Reading a nanobody interface on a HicB-like antitoxin

How can one small binder suit a surface that mixes greasy side chains, acidic groups and exposed backbone? Nonpolar groups need a close fit, while polar groups need partners to replace the water they give up. This site on a HicB-like antitoxin domain-containing protein from Clostridia poses both demands to a 119-residue nanobody.

Target sequence: MYKENYDFPAIIINHSSDDYEIRIYDFKEVTVYDDNLDDCYSAIQEALEGEIYKYICLNKEIPKATSIEEISLDYNQTVFNIKINTEEAIKKSKRLGVIVPKEL

Starting nanobody: EVQLVESGGGLVQAGGSLRLSCAASGFTLSGAWVGWYRQAPGKQRVVVASIDNRGKLKYPDSVKGRFTISRDNAKNTVYLQMNSLKPEDTAVYYCAKIGLEGGTPRMHWGQGTQVTVSS

Folding the sequences together gives this model.
């Protein structure tokens, strides 16, 4: 059974004012880079939506989110929970043609 | 609306000290990510001090032991105490905040304050 919404910690790494990386803590392969924070956030949201869609398509249990308070950060890092609505993630991923692998 | 206004920059001799202030409005400092950045001429803007949402203070090695970030929640103000200043600390210093607006993280910058360290 899948929840209506999920929250996952997203680490924002500011390498410089024009060099951002956002990584989803509990999904090791979900990371994006951009020179613009707004674009970087849009890309990571889309990537996480697609990842959750893949779990659902494969009938796999979605990882338990780590609490923000348990995450260690360096001087150039911040962290926020990113909220994903399951229905919206499915709709967007189908529209974008996200490819579901045989296994994760 | 989030606003950040820096002050306290100026000209100082090497070995001297300056205290920068950043007056914040439009958000509560507790639970927010705040930091000081600097940009030297021809260089990228980089973090030199930060406070995380749990109040933990972090610094790169280049300023550790010389710079101290602090926050006064009652005044909604963030400070950067800079000691033992060196010519390489010459830069425009920016106060910055990353916080959620409608669930989306947004970066807010102040206008910057010039710090010039003469040898």
């Amino acid at each position: 059974m899948y929840k209506e919404n999920y929250d996952f910690p997203a680490i924002i790494i500011n390498h410089s004012s024009d060099d951002y990386e956002i990584r989803i803590y509990d999904f090791k392969e979900v990371t994006v880079y951009d020179d613009n924070l707004d674009d970087c956030y849009s890309a990571i949201q889309e990537a996480l939506e697609g990842e959750i869609y893949k779990y659902i398509c494969l009938n796999k249990e979605i990882p338990k989110a780590t609490s923000i308070e348990e995450i260690s950060l360096d001087y150039n890092q911040t962290v926020f929970n990113i909220k994903i609505n399951t229905e919206e993630a499915i709709k967007k991923s189908k529209r974008l043609g996200v490819i579901v692998p045989k296994e994760l | 609306e989030v606003q950040l206004v820096e002050s306290g920059g100026g000209l100082v001799q090497a070995g001297g000290s300056l205290r920068l202030s950043c007056a914040a409005s439009g958000f509560t400092l507790s639970g927010a990510w705040v930091g000081w950045y600097r940009q030297a001429p021809g260089k990228q803007r980089v973090v030199v001090a930060s406070i995380d949402n749990r109040g933990k203070l972090k610094y790169p090695d280049s300023v550790k032991g010389r710079f101290t970030i602090s926050r006064d929640n009652a005044k909604n103000t963030v400070y950067l105490q800079m000691n033992s200043l060196k010519p390489e600390d010459t830069a425009v210093y920016y106060c910055a905040k990353i916080g959620l607006e409608g669930g989306t993280p947004r970066m807010h910058w102040g206008q910057g304050t010039q710090v010039t360290v003469s040898s």

Every structure and every effect on binding described here comes from computation, not experiment. Residues are numbered sequentially along each chain, without an antibody numbering scheme. All mutations are in the binder, whose three variable loops are CDR1, CDR2 and CDR3. Each mutant is made from, and compared with, the baseline, meaning the best design so far.

Problem. Binder R54, in CDR2, hydrogen-bonds to the backbone of target E69 and I71 and rests against E69. Evaluate how R to V at position 54 affects predicted binding.

Solution. The mutant probably matches the baseline, which stays. Valine loses both hydrogen bonds and only grazes target E69, suggesting that these bonds bring little net benefit.

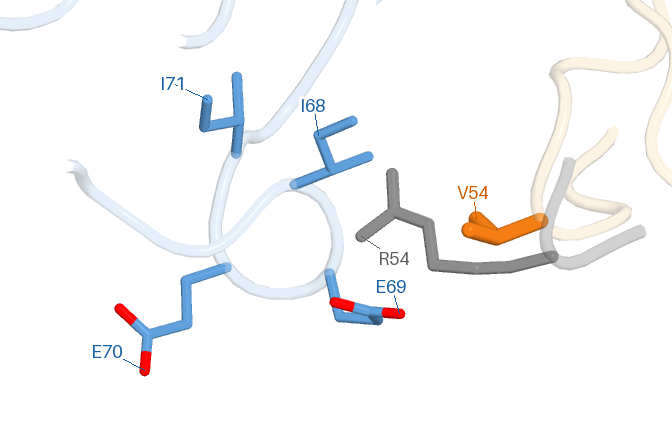
R to V at position 54 near target I68, E69 and I71, with the old side chain gray, the new one orange and target residues blue. Each close-up shows one of several predicted models, with close polar atoms joined by dashes; some don't hold up in repeat predictions, and the text doesn't count them.

Problem. In CDR2, binder S50 hydrogen-bonds to the backbone of target Y75, and R54 to that of E69 and I71. Claim: S to A at position 50 with R to K at position 54 improves predicted binding. Agree or disagree?

Solution. Disagree; it is computed to be about equal, and neither mutation is kept. Alanine loses its bond, while lysine meets target I68 and bonds to the I71 backbone. Binder N53 gains a hydrogen bond to target T78, so gains may offset losses.

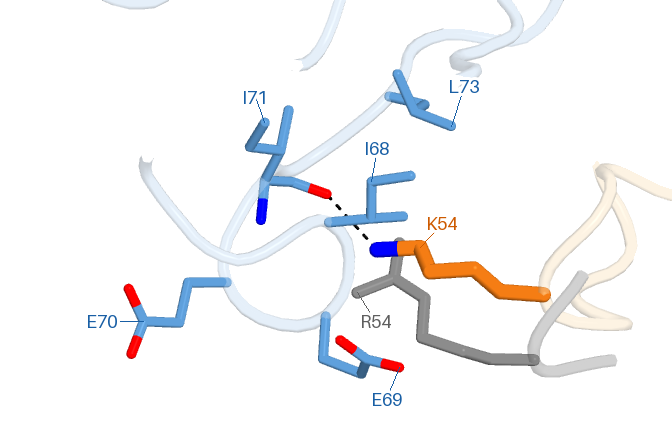
R to K at position 54 beside target I68, E69 and I71.

Problem. Binder W33, in CDR1, lies against target L73, T78 and V79. Binder K58, in CDR2, bonds to the backbone of target L73 and runs along L73, D74 and Y75. How would you describe the impact of W to I at position 33 with K to E at position 58?

Solution. Strongly negative, by prediction, and the baseline stands. The mutant cannot be placed reliably on the target, so its contacts are unknown. Losing a broad ring or bringing an acid near target D74 could each be responsible.

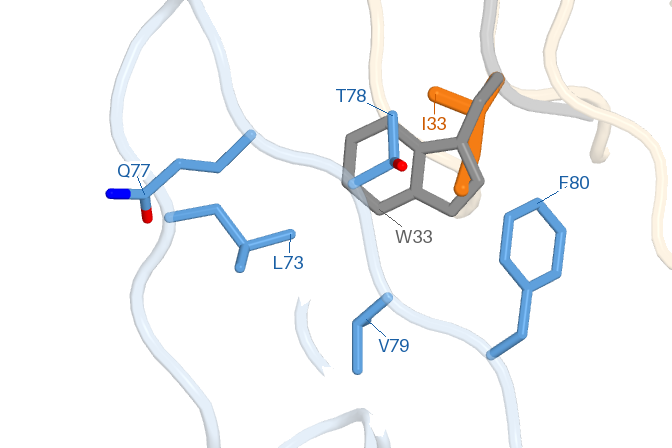
W to I at position 33, overlaid on the baseline's pose near target L73, T78 and V79.

Problem. Binder L100, in CDR3, leans on target F80. Weaker or stronger in the model: the binder with L to F at position 100?

Solution. Neither; predicted binding is similar, and leucine stays. Phenylalanine also meets target F80, so an aromatic ring seems to add little to this nonpolar contact.

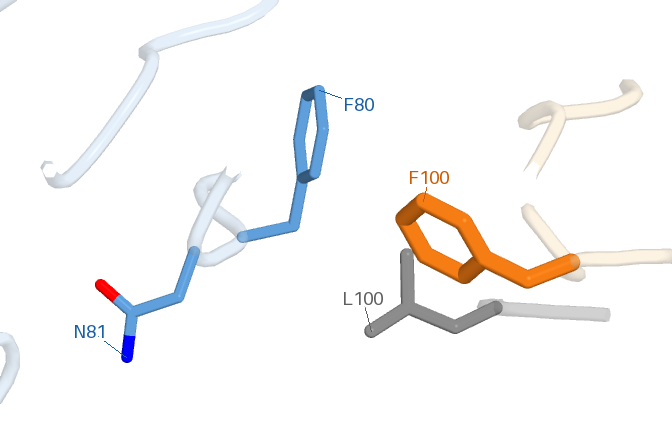
L to F at position 100 beside target F80 and N81.

Problem. Binder M107, in CDR3, only brushes target Y20 and L37. Is predicted binding preserved with M to I at position 107?

Solution. Preserved and improved, in the model, so I107 enters the baseline. Isoleucine settles against target L37, and a definite contact in place of a glancing one may explain the gain.

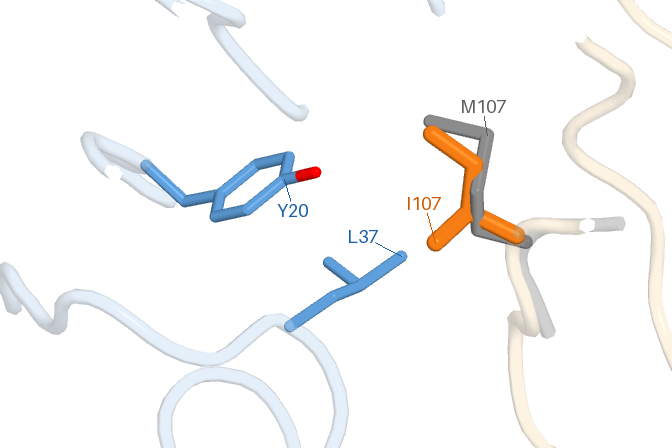
M to I at position 107 beside target Y20 and L37.

Problem. Binder N53, in CDR2, bonds to the backbone of target V79, while binder T104, in CDR3, touches target Y41. Evaluate N to Q at position 53 together with T to R at position 104.

Solution. The mutant is predicted to outperform the baseline, and both mutations carry forward. Glutamine keeps the backbone bond and adds one to target T78. Arginine still touches target Y41, forms a salt bridge with D38, and hydrogen-bonds to S42 and the D38 backbone. A long cationic side chain plausibly suits this acidic stretch of helix, though the pair cannot show which mutation matters.

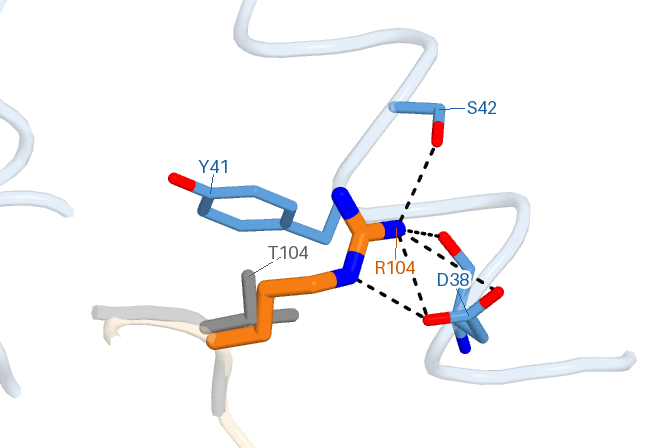
T to R at position 104 beside target D38, Y41 and S42.

Problem. Binder P105, in CDR3, nestles among target I12, Y41 and F80. Claim: P to F at position 105 improves predicted binding. Agree or disagree?

Solution. Disagree; it is predicted to bind far worse, and proline stays. Phenylalanine reaches the same residues plus target L37, but binder R104 loses its hydrogen bonds to target S42 and the D38 backbone. Extra bulk, or the loss of proline's backbone constraint, probably disturbs the loop's fit.

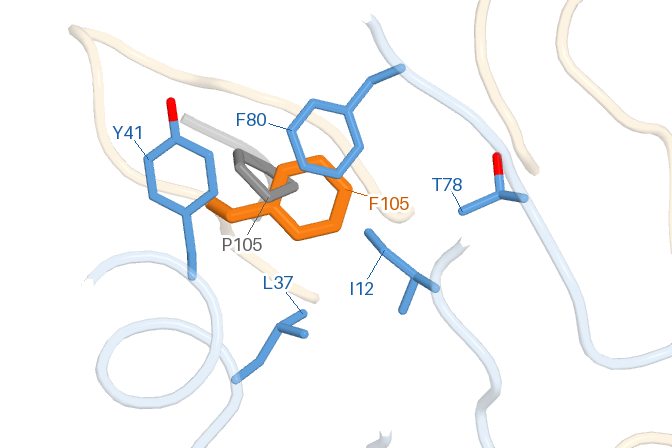
P to F at position 105 among target I12, L37, Y41 and F80.

Problem. Binder P105 again starts against target I12, Y41 and F80. How would you describe the impact of P to W at position 105?

Solution. Strongly negative, the model indicates, so the baseline is unchanged. Tryptophan retains those partners, but binder L100 loses contact with target F80. Both aromatic results suggest that this spot suits a compact, rigid residue.

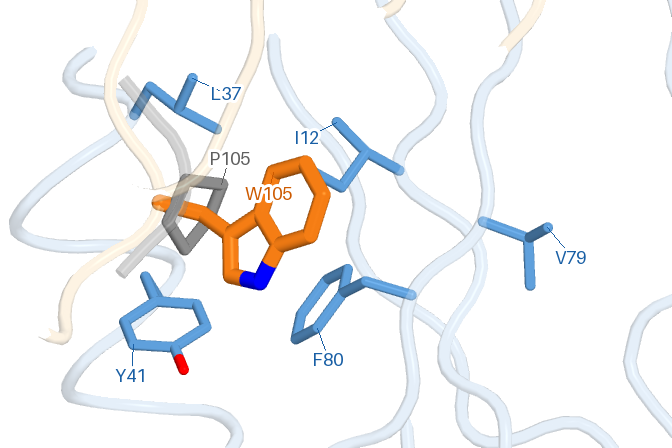
P to W at position 105 among target I12, Y41 and F80.

Problem. Binder R104 engages target D38, Y41 and S42. Weaker or stronger in the model: the binder with R to S at position 104?

Solution. Weaker, by prediction, so arginine remains. Serine touches target Y41 but loses the salt bridge and hydrogen bonds. This single mutation supports the idea that arginine's polar contacts matter.

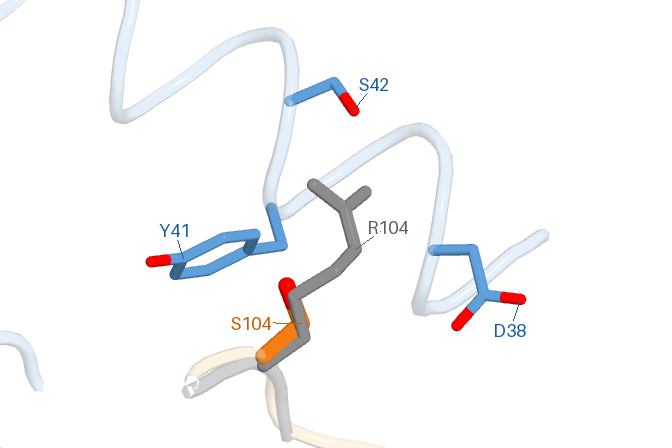
R to S at position 104 beside target D38, Y41 and S42.

Problem. Binder I107 sits against target L37. Is predicted binding preserved with I to Q at position 107?

Solution. Yes, essentially preserved in the model, and isoleucine stays. Glutamine trades the nonpolar contact for a hydrogen bond to target Y20. Either kind of contact seems to serve here.

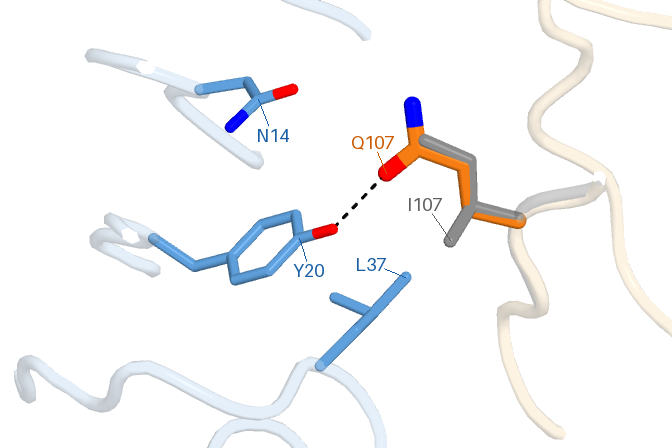
I to Q at position 107 near target N14, Y20 and L37.

Problem. Binder R106, in CDR3, forms a salt bridge with target D38. Evaluate how R to H at position 106 affects predicted binding.

Solution. It probably matches the baseline and is not kept. Histidine makes only faint contact with target L37 and D38, so this arginine's salt bridge appears dispensable.

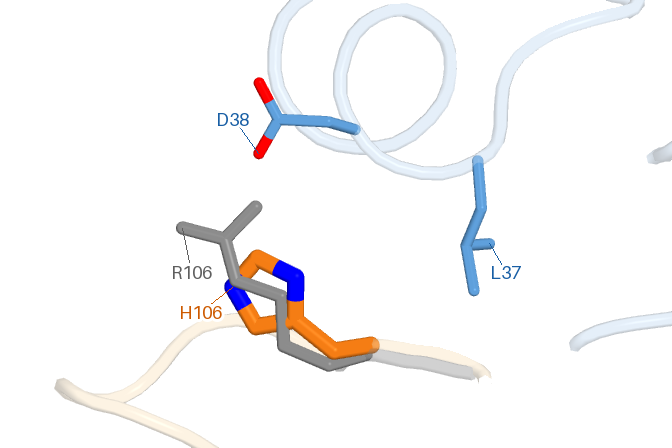
R to H at position 106 beside target L37 and D38.

Problem. Binder L100 touches target F80, and binder R104 engages target D38, Y41 and S42. Claim: L to I at position 100 with R to F at position 104 improves predicted binding. Agree or disagree?

Solution. Disagree; computed binding is far worse, and both are dropped. Isoleucine still meets target F80 and phenylalanine meets Y41, but the polar links to D38 and S42 vanish. That loss is a likely cause, as with serine, although a cost from isoleucine cannot be excluded.

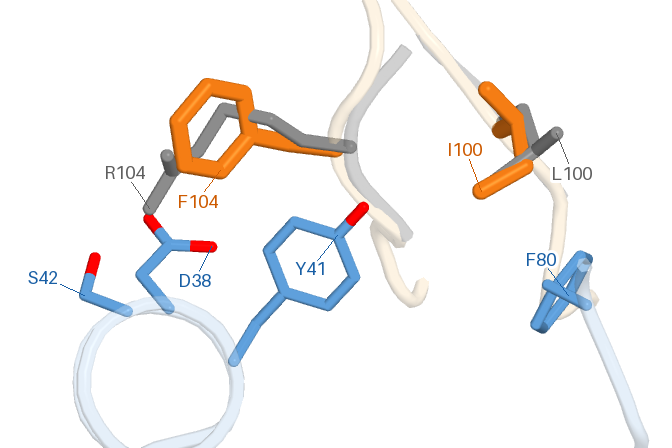
L to I at position 100 and R to F at position 104, with target D38, Y41, S42 and F80.

Problem. Binder D52, in CDR2, skims target L73, and binder G103, in CDR3, skims target Y41. How would you describe the impact of D to E at position 52 with G to M at position 103?

Solution. Negligible, by prediction, so neither is kept. Glutamate remains marginal, while M103 bonds through its backbone to target Y41 and reaches K83. The contacts do not explain why these additions bring no gain.

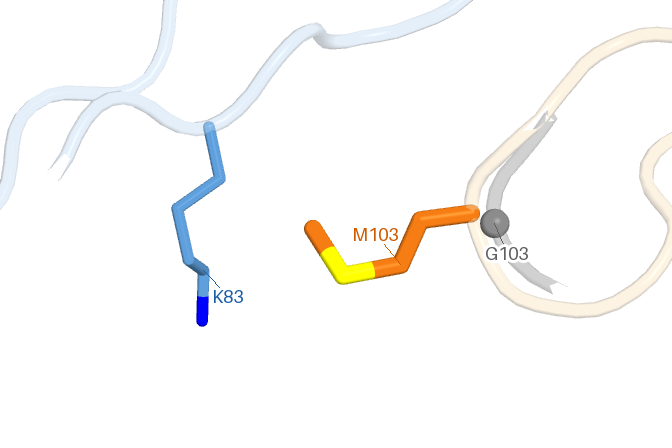
G to M at position 103 beside target K83.

Problem. In the present baseline, binder W33 bonds to the backbone of target Q77 and lies against T78. Weaker or stronger in the model: the binder with W to S at position 33?

Solution. Weaker, as computed, and tryptophan stays. Serine hydrogen-bonds to target T78, while the binder's framework Y37 loses its packing against target N14. A small hydroxyl group probably cannot replace the ring's surface and reach.

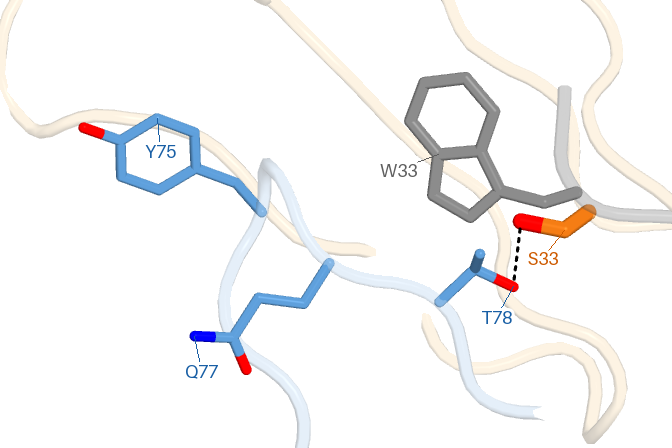
W to S at position 33 near target Y75, Q77 and T78.

Problem. Binder R106 pairs its charge with target D38. Is predicted binding preserved with R to K at position 106?

Solution. Preserved and improved, by prediction, so K106 joins the baseline. Lysine also forms a salt bridge with target D38. Since histidine loses that bridge at no clear cost, the contacts do not explain the gain.

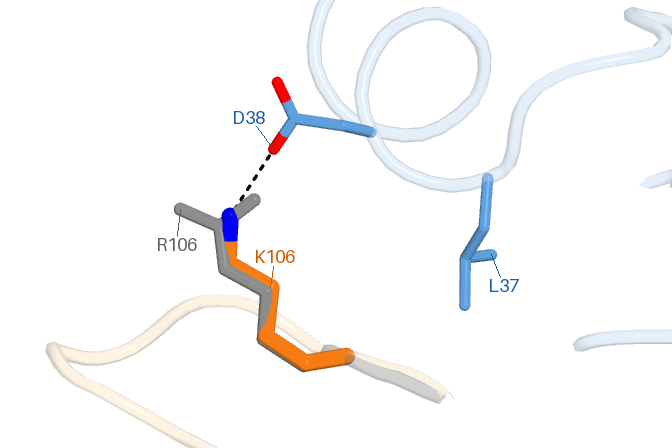
R to K at position 106 beside target L37 and D38.

Problem. Binder P105 contacts target I12, Y41 and F80, and binder I107 contacts target L37. Evaluate P to W at position 105 together with I to L at position 107.

Solution. The mutant is expected to fall far below the baseline and is set aside. Tryptophan adds target L37, and leucine lies against Y20. Binder L100 loses target F80, while binder R104 loses target Y41 and its bond to the D38 backbone. Tryptophan is the likelier cause, given its effect alone.

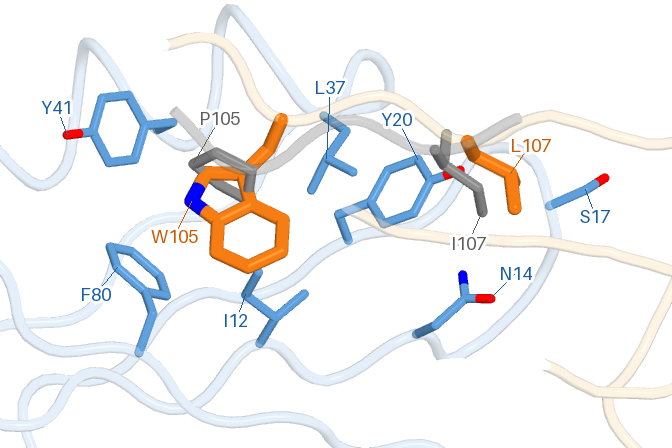
P to W at position 105 and I to L at position 107, with target I12, Y20, L37, Y41 and F80.

Problem. With K106 now in the binder, W33 still bonds to the backbone of target Q77 and touches T78. Claim: W to S at position 33 improves predicted binding in this setting. Agree or disagree?

Solution. Disagree; it is again predicted to bind worse, and W33 remains. Serine scarcely reaches target T78. Binder R54 and I98 gain contacts with target I68 and I12 respectively, apparently too little to make up for the ring.

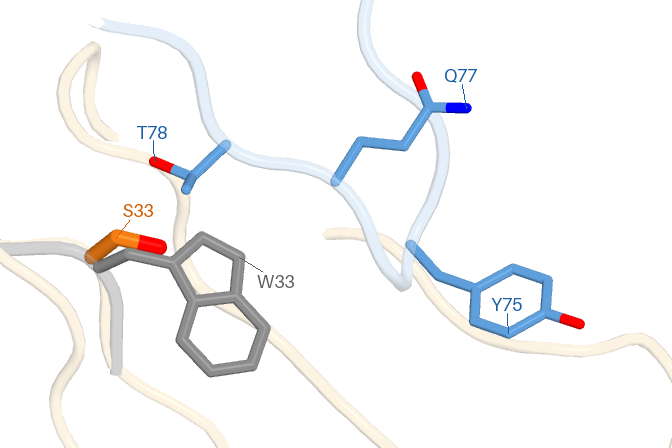
W to S at position 33 beside target Y75, Q77 and T78.

Problem. Binder A32, in CDR1, has no lasting contact with the target. How would you describe the impact of A to V at position 32?

Solution. Negligible in the model, so alanine stays. Valine finds no consistent partner either, which probably explains the lack of effect.

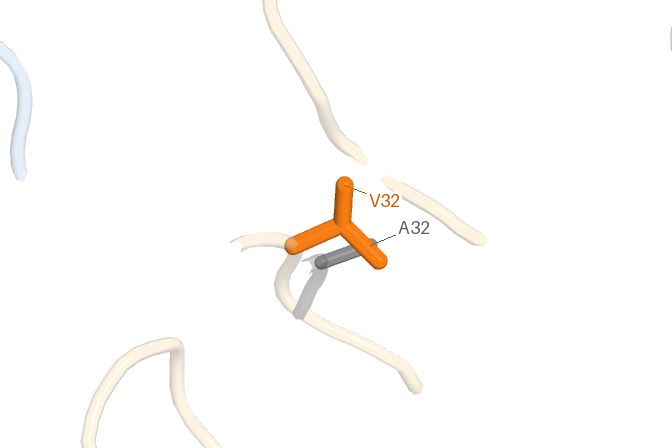
A to V at position 32, with no target residue close enough to be drawn.

Problem. Binder R54 bonds to the backbone of target E69 and I71. Weaker or stronger in the model: the binder with R to F at position 54?

Solution. Neither; computed binding is about equal, and arginine stays. Phenylalanine exchanges the bonds for packing against target I68, E69 and V79. With valine and lysine, it suggests a position tolerant of varied chemistry.

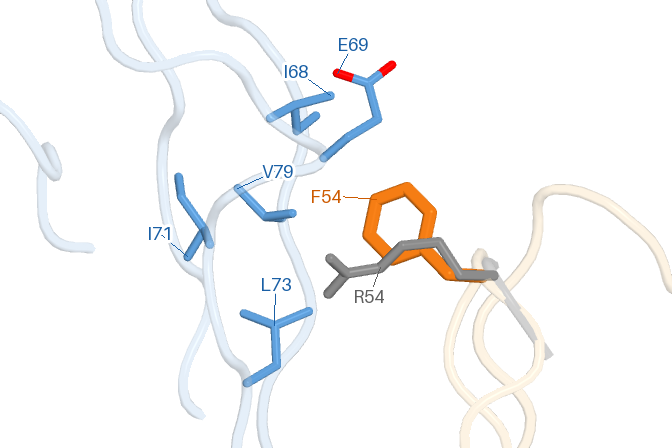
R to F at position 54 near target I68, E69, I71 and V79.

The best design overall carries N to Q at position 53, T to R at position 104, R to K at position 106 and M to I at position 107. It is predicted to bind far better than the start, and its interface is modelled with confidence.

Final nanobody: EVQLVESGGGLVQAGGSLRLSCAASGFTLSGAWVGWYRQAPGKQRVVVASIDQRGKLKYPDSVKGRFTISRDNAKNTVYLQMNSLKPEDTAVYYCAKIGLEGGRPKIHWGQGTQVTVSS

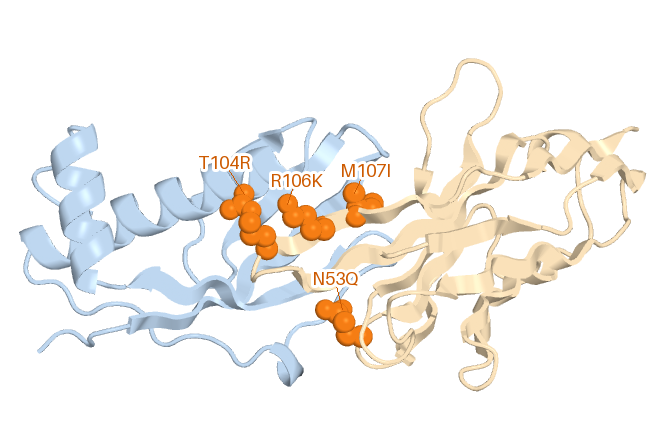
The whole final complex, with the target pale blue, the binder pale orange and side chains that differ from the start as orange spheres.

For this target, the predictions favor a CDR3 that combines charge with a compact fit. Binder position 104 calls for arginine, reaching target D38 and S42, and position 105 for proline against target I12, Y41 and F80. Lysine does best of the residues tried at 106, for unclear reasons. At 107, isoleucine against target L37 and glutamine bonded to target Y20 serve about equally, as do leucine and phenylalanine at 100 against target F80.

Elsewhere, the predictions favor tryptophan at binder position 33, beside target Q77 and T78. Binder Q53 bonds to the same strand, though its own contribution is not isolated. The binder's framework also meets the target, with Y37, Q44 and R45 at target N14, S16 and S17, and V47 and P60 at target Y75, but no mutant tests these positions. Binder position 54 leaves considerable freedom. The changes to avoid, on these predictions, are large aromatics at 105, loss of arginine's polar contacts at 104 and shrinking W33 to serine.